Fitting a minibinder to phosphate acetyltransferase

This site on phosphate acetyltransferase from Alphaproteobacteria poses a mixed chemical problem. A strand offers polar backbone groups and charged side chains, while nearby helices and loops present oily rings. A binder has to cover both and make up for the hydrogen bonds to water that it displaces.

Here we compare variants of a 64-residue minibinder, each made from the running best and judged against it. Every structure and effect is computed, and nothing is measured in a lab. Mutations always refer to the binder.

The target sequence: MLALGQTATITRQFSPEDLRGFAALTGFNAKEFTHLPEPLQAALFSYLLGVELPGRGTNYLKQEMDFLKPVPADETVTARLEITQLRPEKHLCDLATTLTNAAGEVLVTGRALVYVKDVENAF

The starting binder: QDGRPKRYSARTRLDEDTVVNIRRDGDRIVVFAKQKRPGVEPYEQVVKPLIREWAKARRAAAAQ

Predicted structure:
Amino acid sequence: MLALGQTATITRQFSPEDLRGFAALTGFNAKEFTHLPEPLQAALFSYLLGVELPGRGTNYLKQEMDFLKPVPADETVTARLEITQLRPEKHLCDLATTLTNAAGEVLVTGRALVYVKDVENAF
Amino acid sequence: QDGRPKRYSARTRLDEDTVVNIRRDGDRIVVFAKQKRPGVEPYEQVVKPLIREWAKARRAAAAQ
């Protein structure tokens, strides 16, 4: 069952191989990435939403992100979700989405609004 | 800074049932989806269209 204040996290450092794969996908050279591309930062939130919280069956309605600081391409980052509001009658779940570095600095803030009707045991 | 557009918006159709809107204003990005039926994975709804627009904006900036 989904609950207010429930959290999920993932800590990740993208390897040179990961960055080369993204560069190939997008038609760039990985040497051009001095900073972690913003879509890879967003991908950590999407991973958590689809896999952990609310998990399988989650459908995005909206994602808001504020990119507060440049992130070095080799930075170790932690993505965190926290449920901030539930509207069971509408099958809606709001989550805060944050990215931090090992020093605890906030790199990205934002929120996700998701539809959870297809999530097992959501309510 | 070095060629990233500060502002843009884009509308992308992922399939017959799903349209995604992306708006960027400086350091803030908002992605929201309109769809007839739920079922598109979070990666496809947010990350894939964001990759497309991010790459497009980066190329445009590099070309000046």

In the starting model, the binder's third strand pairs with the target's strand around L61 to M65, and its helix lies across target Y60, P39, F22 and F28.

What happens with I29L and F32E, both in the third strand? Predicted binding is greatly improved, and both are carried forward. Leucine keeps the backbone pairing with target M65 and the packing against M65 and F67. Glutamate, like phenylalanine, rests on target K62, whose positive charge may suit it better. Binder D2 and R4 also gain contacts, and neither mutation can be credited alone.

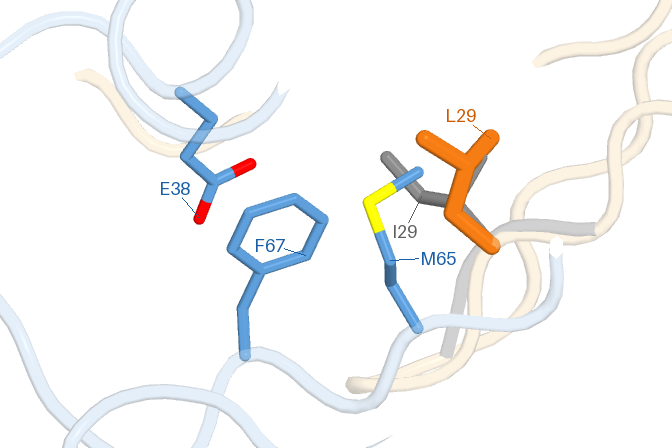
I29L beside target E38, M65 and F67, with the old side chain gray, the new one orange and target residues blue. These views use one predicted model apiece and draw its polar contacts as dashes; the text goes by what most predictions agree on, which may be fewer bonds.

What about R24Q in the second strand with P42A in the helix? This variant is predicted to bind far worse and cannot be placed reliably. The arginine formed a salt bridge with target E38, and the proline sat against target S46 and T58. Losing either the charge or the rigid ring could be responsible.

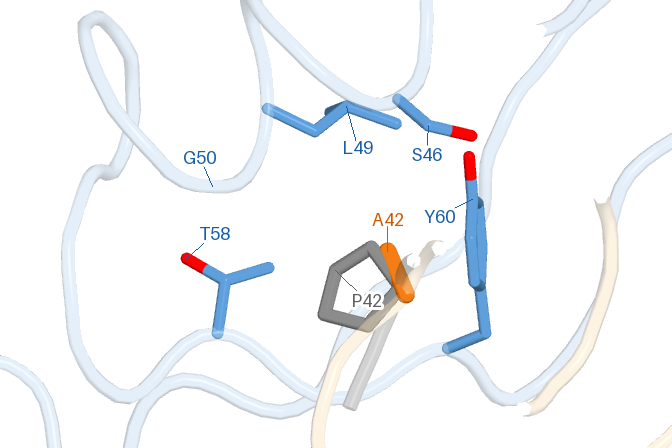
P42A with target S46, T58 and Y60.

Does D2E, near the N-terminus, make a difference? Predicted binding is essentially unchanged, and the running best stays. The longer acid only grazes target H35, giving up a backbone hydrogen bond to it and contact with target P70, so these probably contribute little.

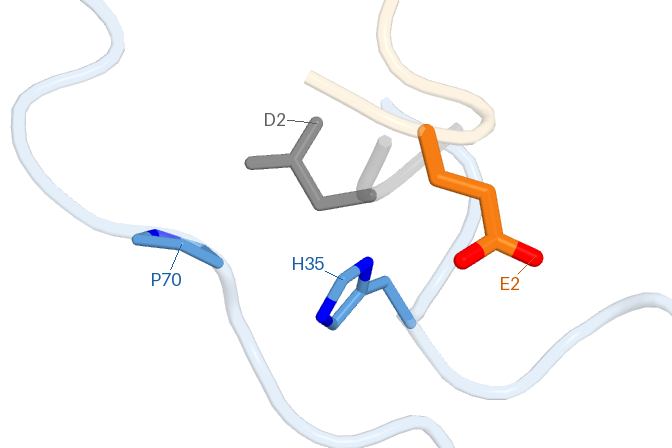
D2E with target H35 and P70.

How does the third strand take L29R? It is expected to reduce affinity sharply, and no dependable pose emerges. Leucine lay against target M65 and F67, a nonpolar patch that would probably offer a charged group little in exchange for its water.

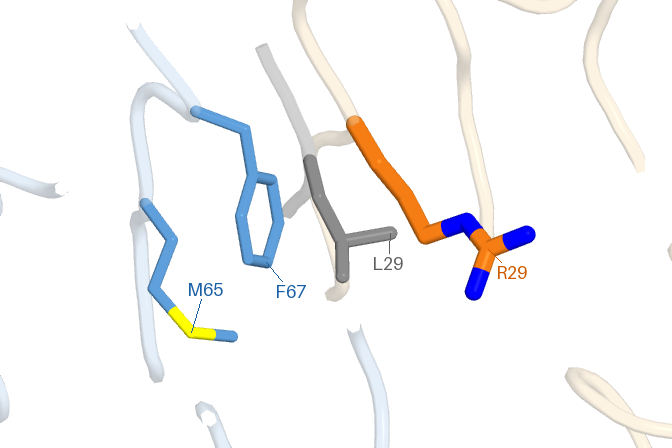
L29R laid onto the earlier design's pose, with target M65 and F67.

What if V40G, in the loop before the helix, joins W54F within it? Predicted binding is reduced. Glycine trades valine's backbone pairing and packing with target Y60 for a hydrogen bond to target N59. Phenylalanine keeps tryptophan's target partners, F22, F28, P37 and P39, and adds T26 and F33. More neighbors need not mean a better fit, though either mutation could be the cause.

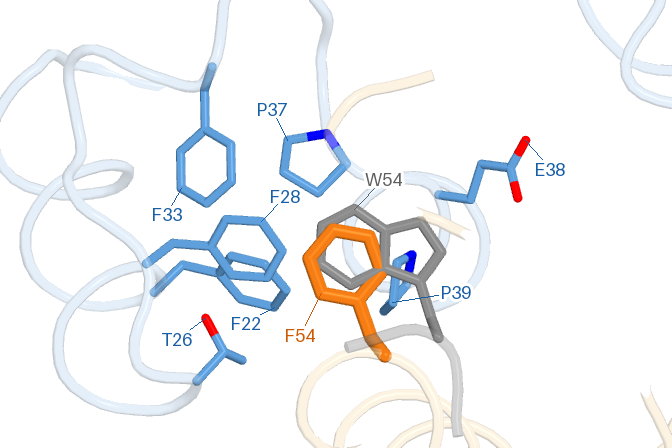
W54F among target F22, T26, F28, F33, P37 and P39.

And R4M in the N-terminal loop together with W54I? The pair is predicted to bind worse. Methionine moves to target F33 and P37, abandoning arginine's salt bridge to target E38 and hydrogen bond to F67. Isoleucine retains target F28 and P39 but loses F22 and P37. It may be too small for this broad patch, although its effect is not isolated.

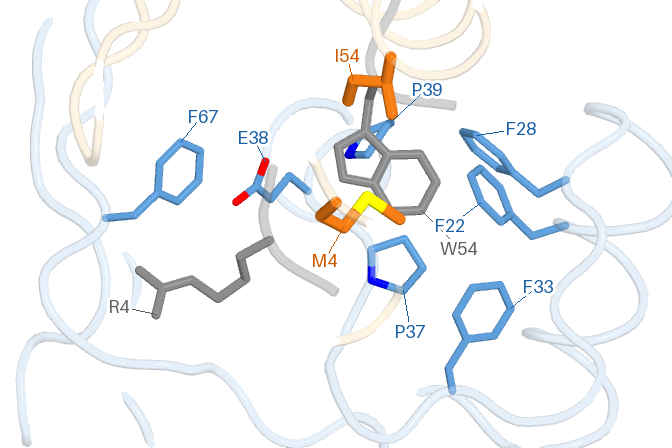
R4M and W54I with target F22, F28, F33, P37, E38 and P39.

What does R28H do in the third strand? Predicted binding stays about level, so arginine is kept. Its salt bridges to target E64 and D66 give way to a histidine hydrogen bond with D66, suggesting that a full positive charge is optional here.

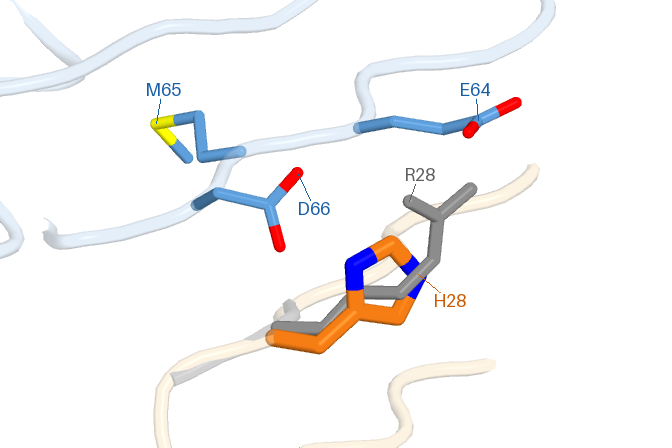
R28H beside target E64, M65 and D66.

How does the helix respond to V46I and V47I? Predicted binding is unchanged, and neither is adopted. Position 46 stays on target Y60, while position 47 spreads from target A43 to A42 and S46 as well. There seems to be room for the added carbons but little reward.

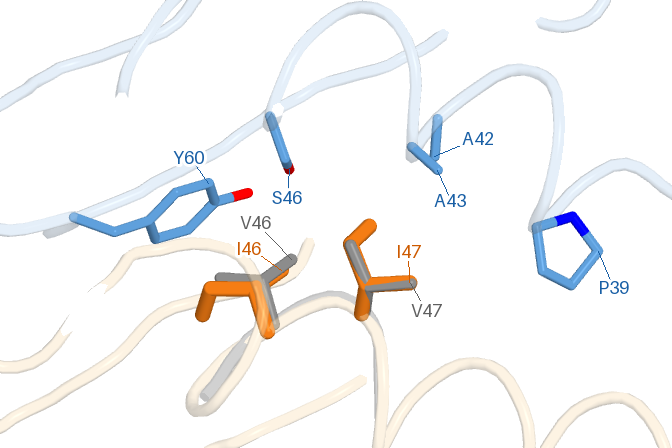
V46I and V47I with target A42, A43, S46 and Y60.

What comes of L29Y in the strand and L50W in the helix? Predicted binding is greatly reduced, and the binder's placement becomes uncertain. The first leucine touched target M65 and F67, the second target P39. Bulky rings may crowd either spot, but this round cannot say which.

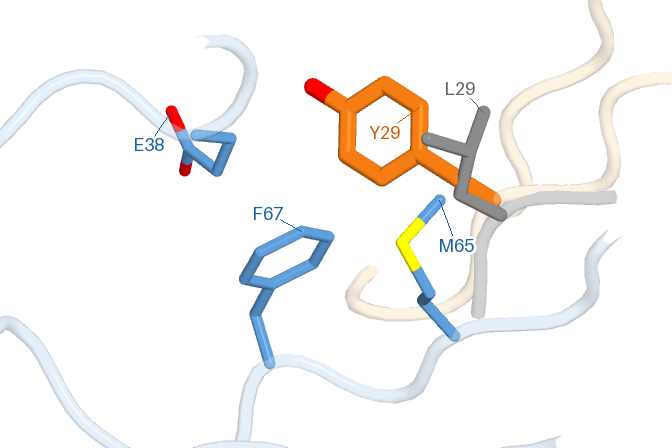
L29Y with target E38, M65 and F67.

What about A33V, farther along the third strand? It is expected to enhance affinity and joins the running best. Alanine offered only backbone pairing with target L61. Valine preserves that and packs against target Y60 and L61. Its branched side chain also favors strand geometry, so both packing and shape may help.

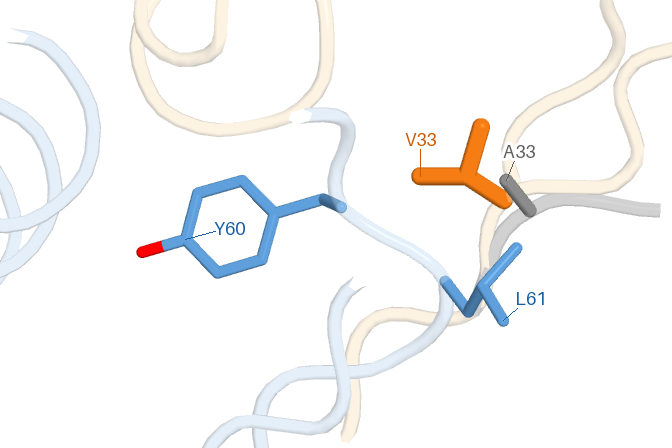
A33V beside target Y60 and L61.

How does V40G fare alone on this updated design? It is predicted to bind far worse. Valine now only brushes target N59, and glycine makes a backbone hydrogen bond to it. However, the pose shifts, with binder L29 replacing D27 as the backbone partner of target F67. A looser loop may permit this rearrangement, depending on the rest of the sequence.

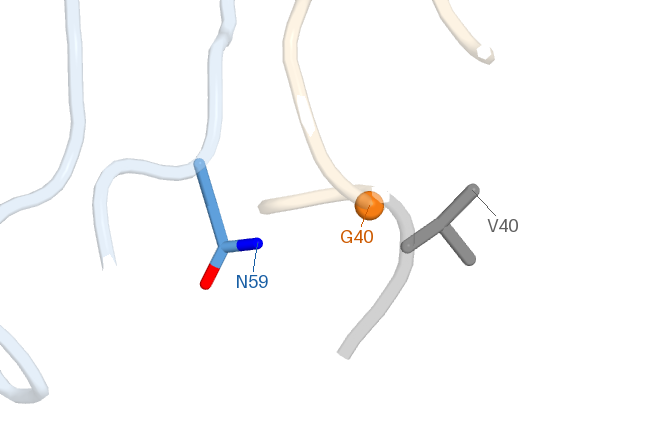
V40G next to target N59.

Does R4L matter in the N-terminal loop? Predicted binding hardly moves, and the mutation is left behind. Leucine loses the salt bridge to target E38 and the hydrogen bond to target F67, while binder D2 picks up backbone pairing with E38. Arginine's contacts appear replaceable.

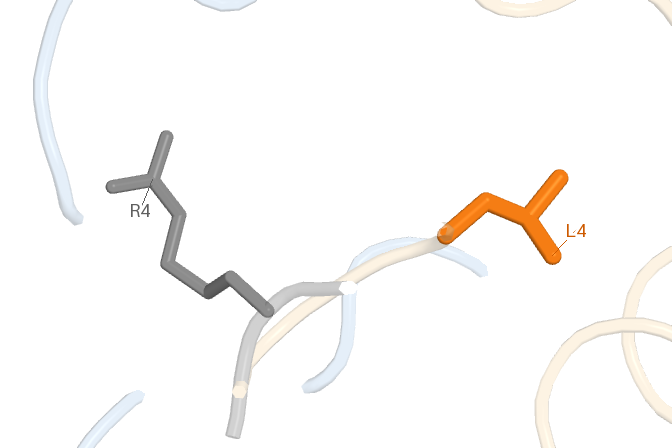
R4L, with the old binder laid onto the new pose and no target residue near enough to draw.

What if R4K is paired with I51V in the helix? The combination is expected to reduce affinity greatly. Lysine makes only glancing contact with target E38, and valine still meets target F22 and P39. Since R4L is tolerated, looser packing at position 51 is a plausible suspect, but the contacts do not explain so large a drop.

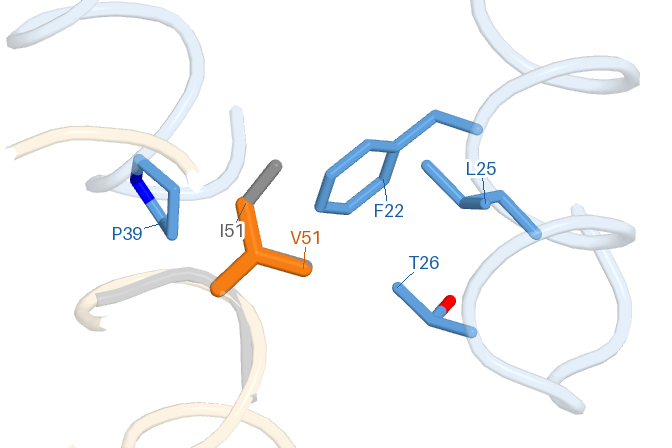
I51V with target F22, L25, T26 and P39.

How do R24W in the second strand and V47W in the helix fare? Predicted binding falls steeply. Position 24 exchanges its salt bridge with target E38 for packing on E38 and F67. Position 47 keeps target A43 and adds a hydrogen bond to the backbone of target P39. These gains may fail to offset the lost charge pairing or the added bulk.

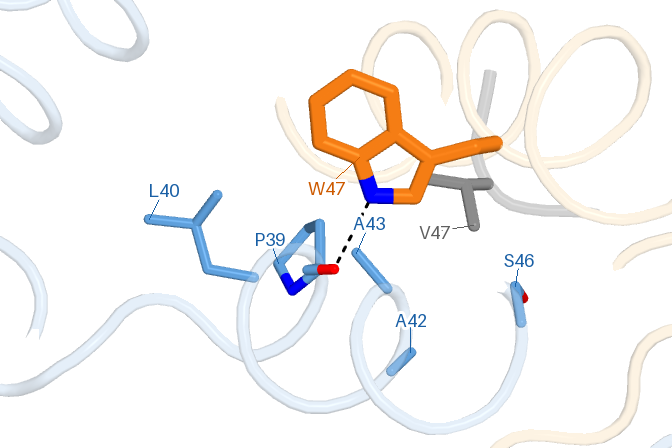
V47W with target P39, A43 and S46.

What does V30Q change in the third strand? Predicted binding is about the same, so valine remains. It rests on target K62 and E64, whereas glutamine only skims target Q63 and E64. Side-chain packing here seems to count for little.

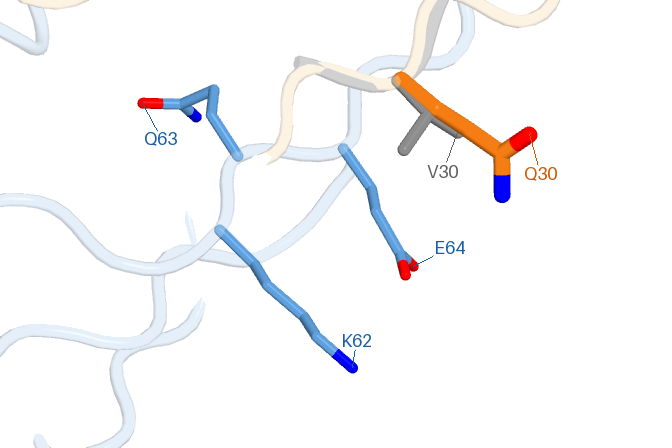
V30Q beside target K62, Q63 and E64.

What about D2H and P5N in the N-terminal loop? This variant is predicted to bind worse. Aspartate's backbone hydrogen bond to target H35 and proline's light touch on target E38 vanish, and neither replacement finds a steady partner. The H35 bond is dispensable in other rounds, so altered loop flexibility or charge may matter more.

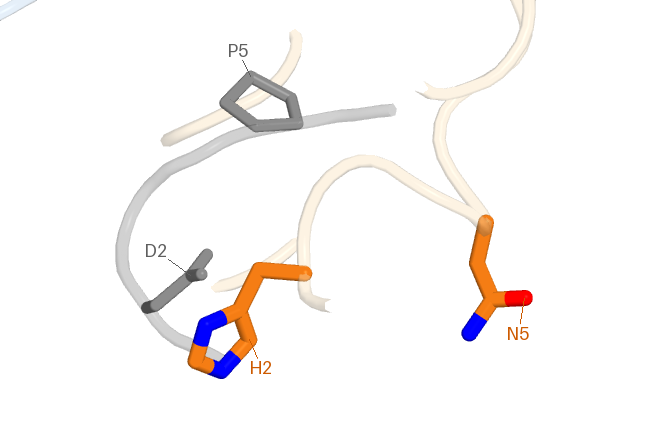
D2H and P5N, with the old binder laid onto the new pose and no target residue near enough to draw.

What happens when D27N, in the loop before the third strand, accompanies V40G? Predicted binding is improved, and both are kept. Asparagine maintains aspartate's backbone pairing and packing with target F67, while glycine again hydrogen bonds to target N59. Since V40G alone fares far worse on the same background, D27N makes the difference when glycine is present. Removing a negative charge near target D66 might steady the pairing, but the contacts do not establish this, and D27N is never tested alone.

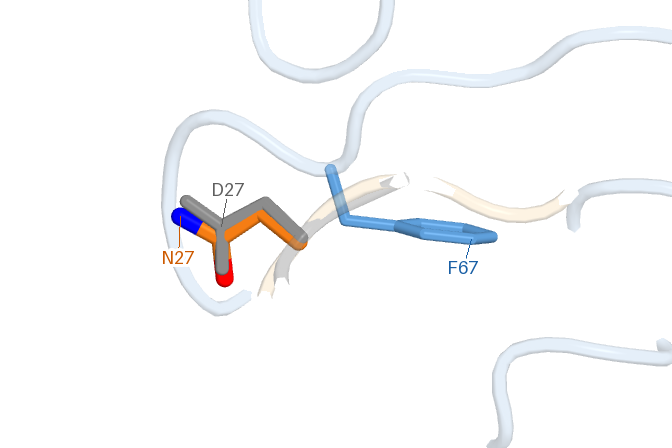
D27N beside target F67.

The overall best design carries D27N, I29L, F32E, A33V and V40G. It has a confidently modelled interface and is predicted to bind far better than the start.

Its sequence: QDGRPKRYSARTRLDEDTVVNIRRDGNRLVVEVKQKRPGGEPYEQVVKPLIREWAKARRAAAAQ

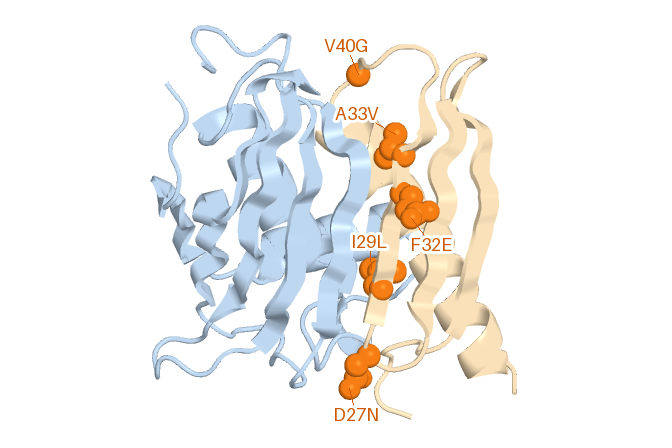
The final complex, with the target pale blue, the binder pale orange and side chains that differ from the start as orange spheres.

The predictions favor a binder whose backbone, from position 27 to 33, pairs with target F67, M65, Q63 and L61. Modest hydrophobic side chains suit this stretch: leucine at 29 against target M65 and F67, and valine at 33 against target Y60 and L61. Glutamate at 32 is compatible with target K62, while binder positions 28 and 30 tolerate polar substitutes.

On the binder's helix, the favored designs keep P42, L50, I51 and the broad ring of W54 against the target's nonpolar surface, with valine or isoleucine at 46 and 47. They also retain binder R24 opposite target E38. Much of this evidence comes from paired mutations, so the individual preferences are tentative. The predictions argue against arginine at 29, the tested combinations of large aromatics at 24, 29, 47 and 50, and glycine at 40 without asparagine at 27.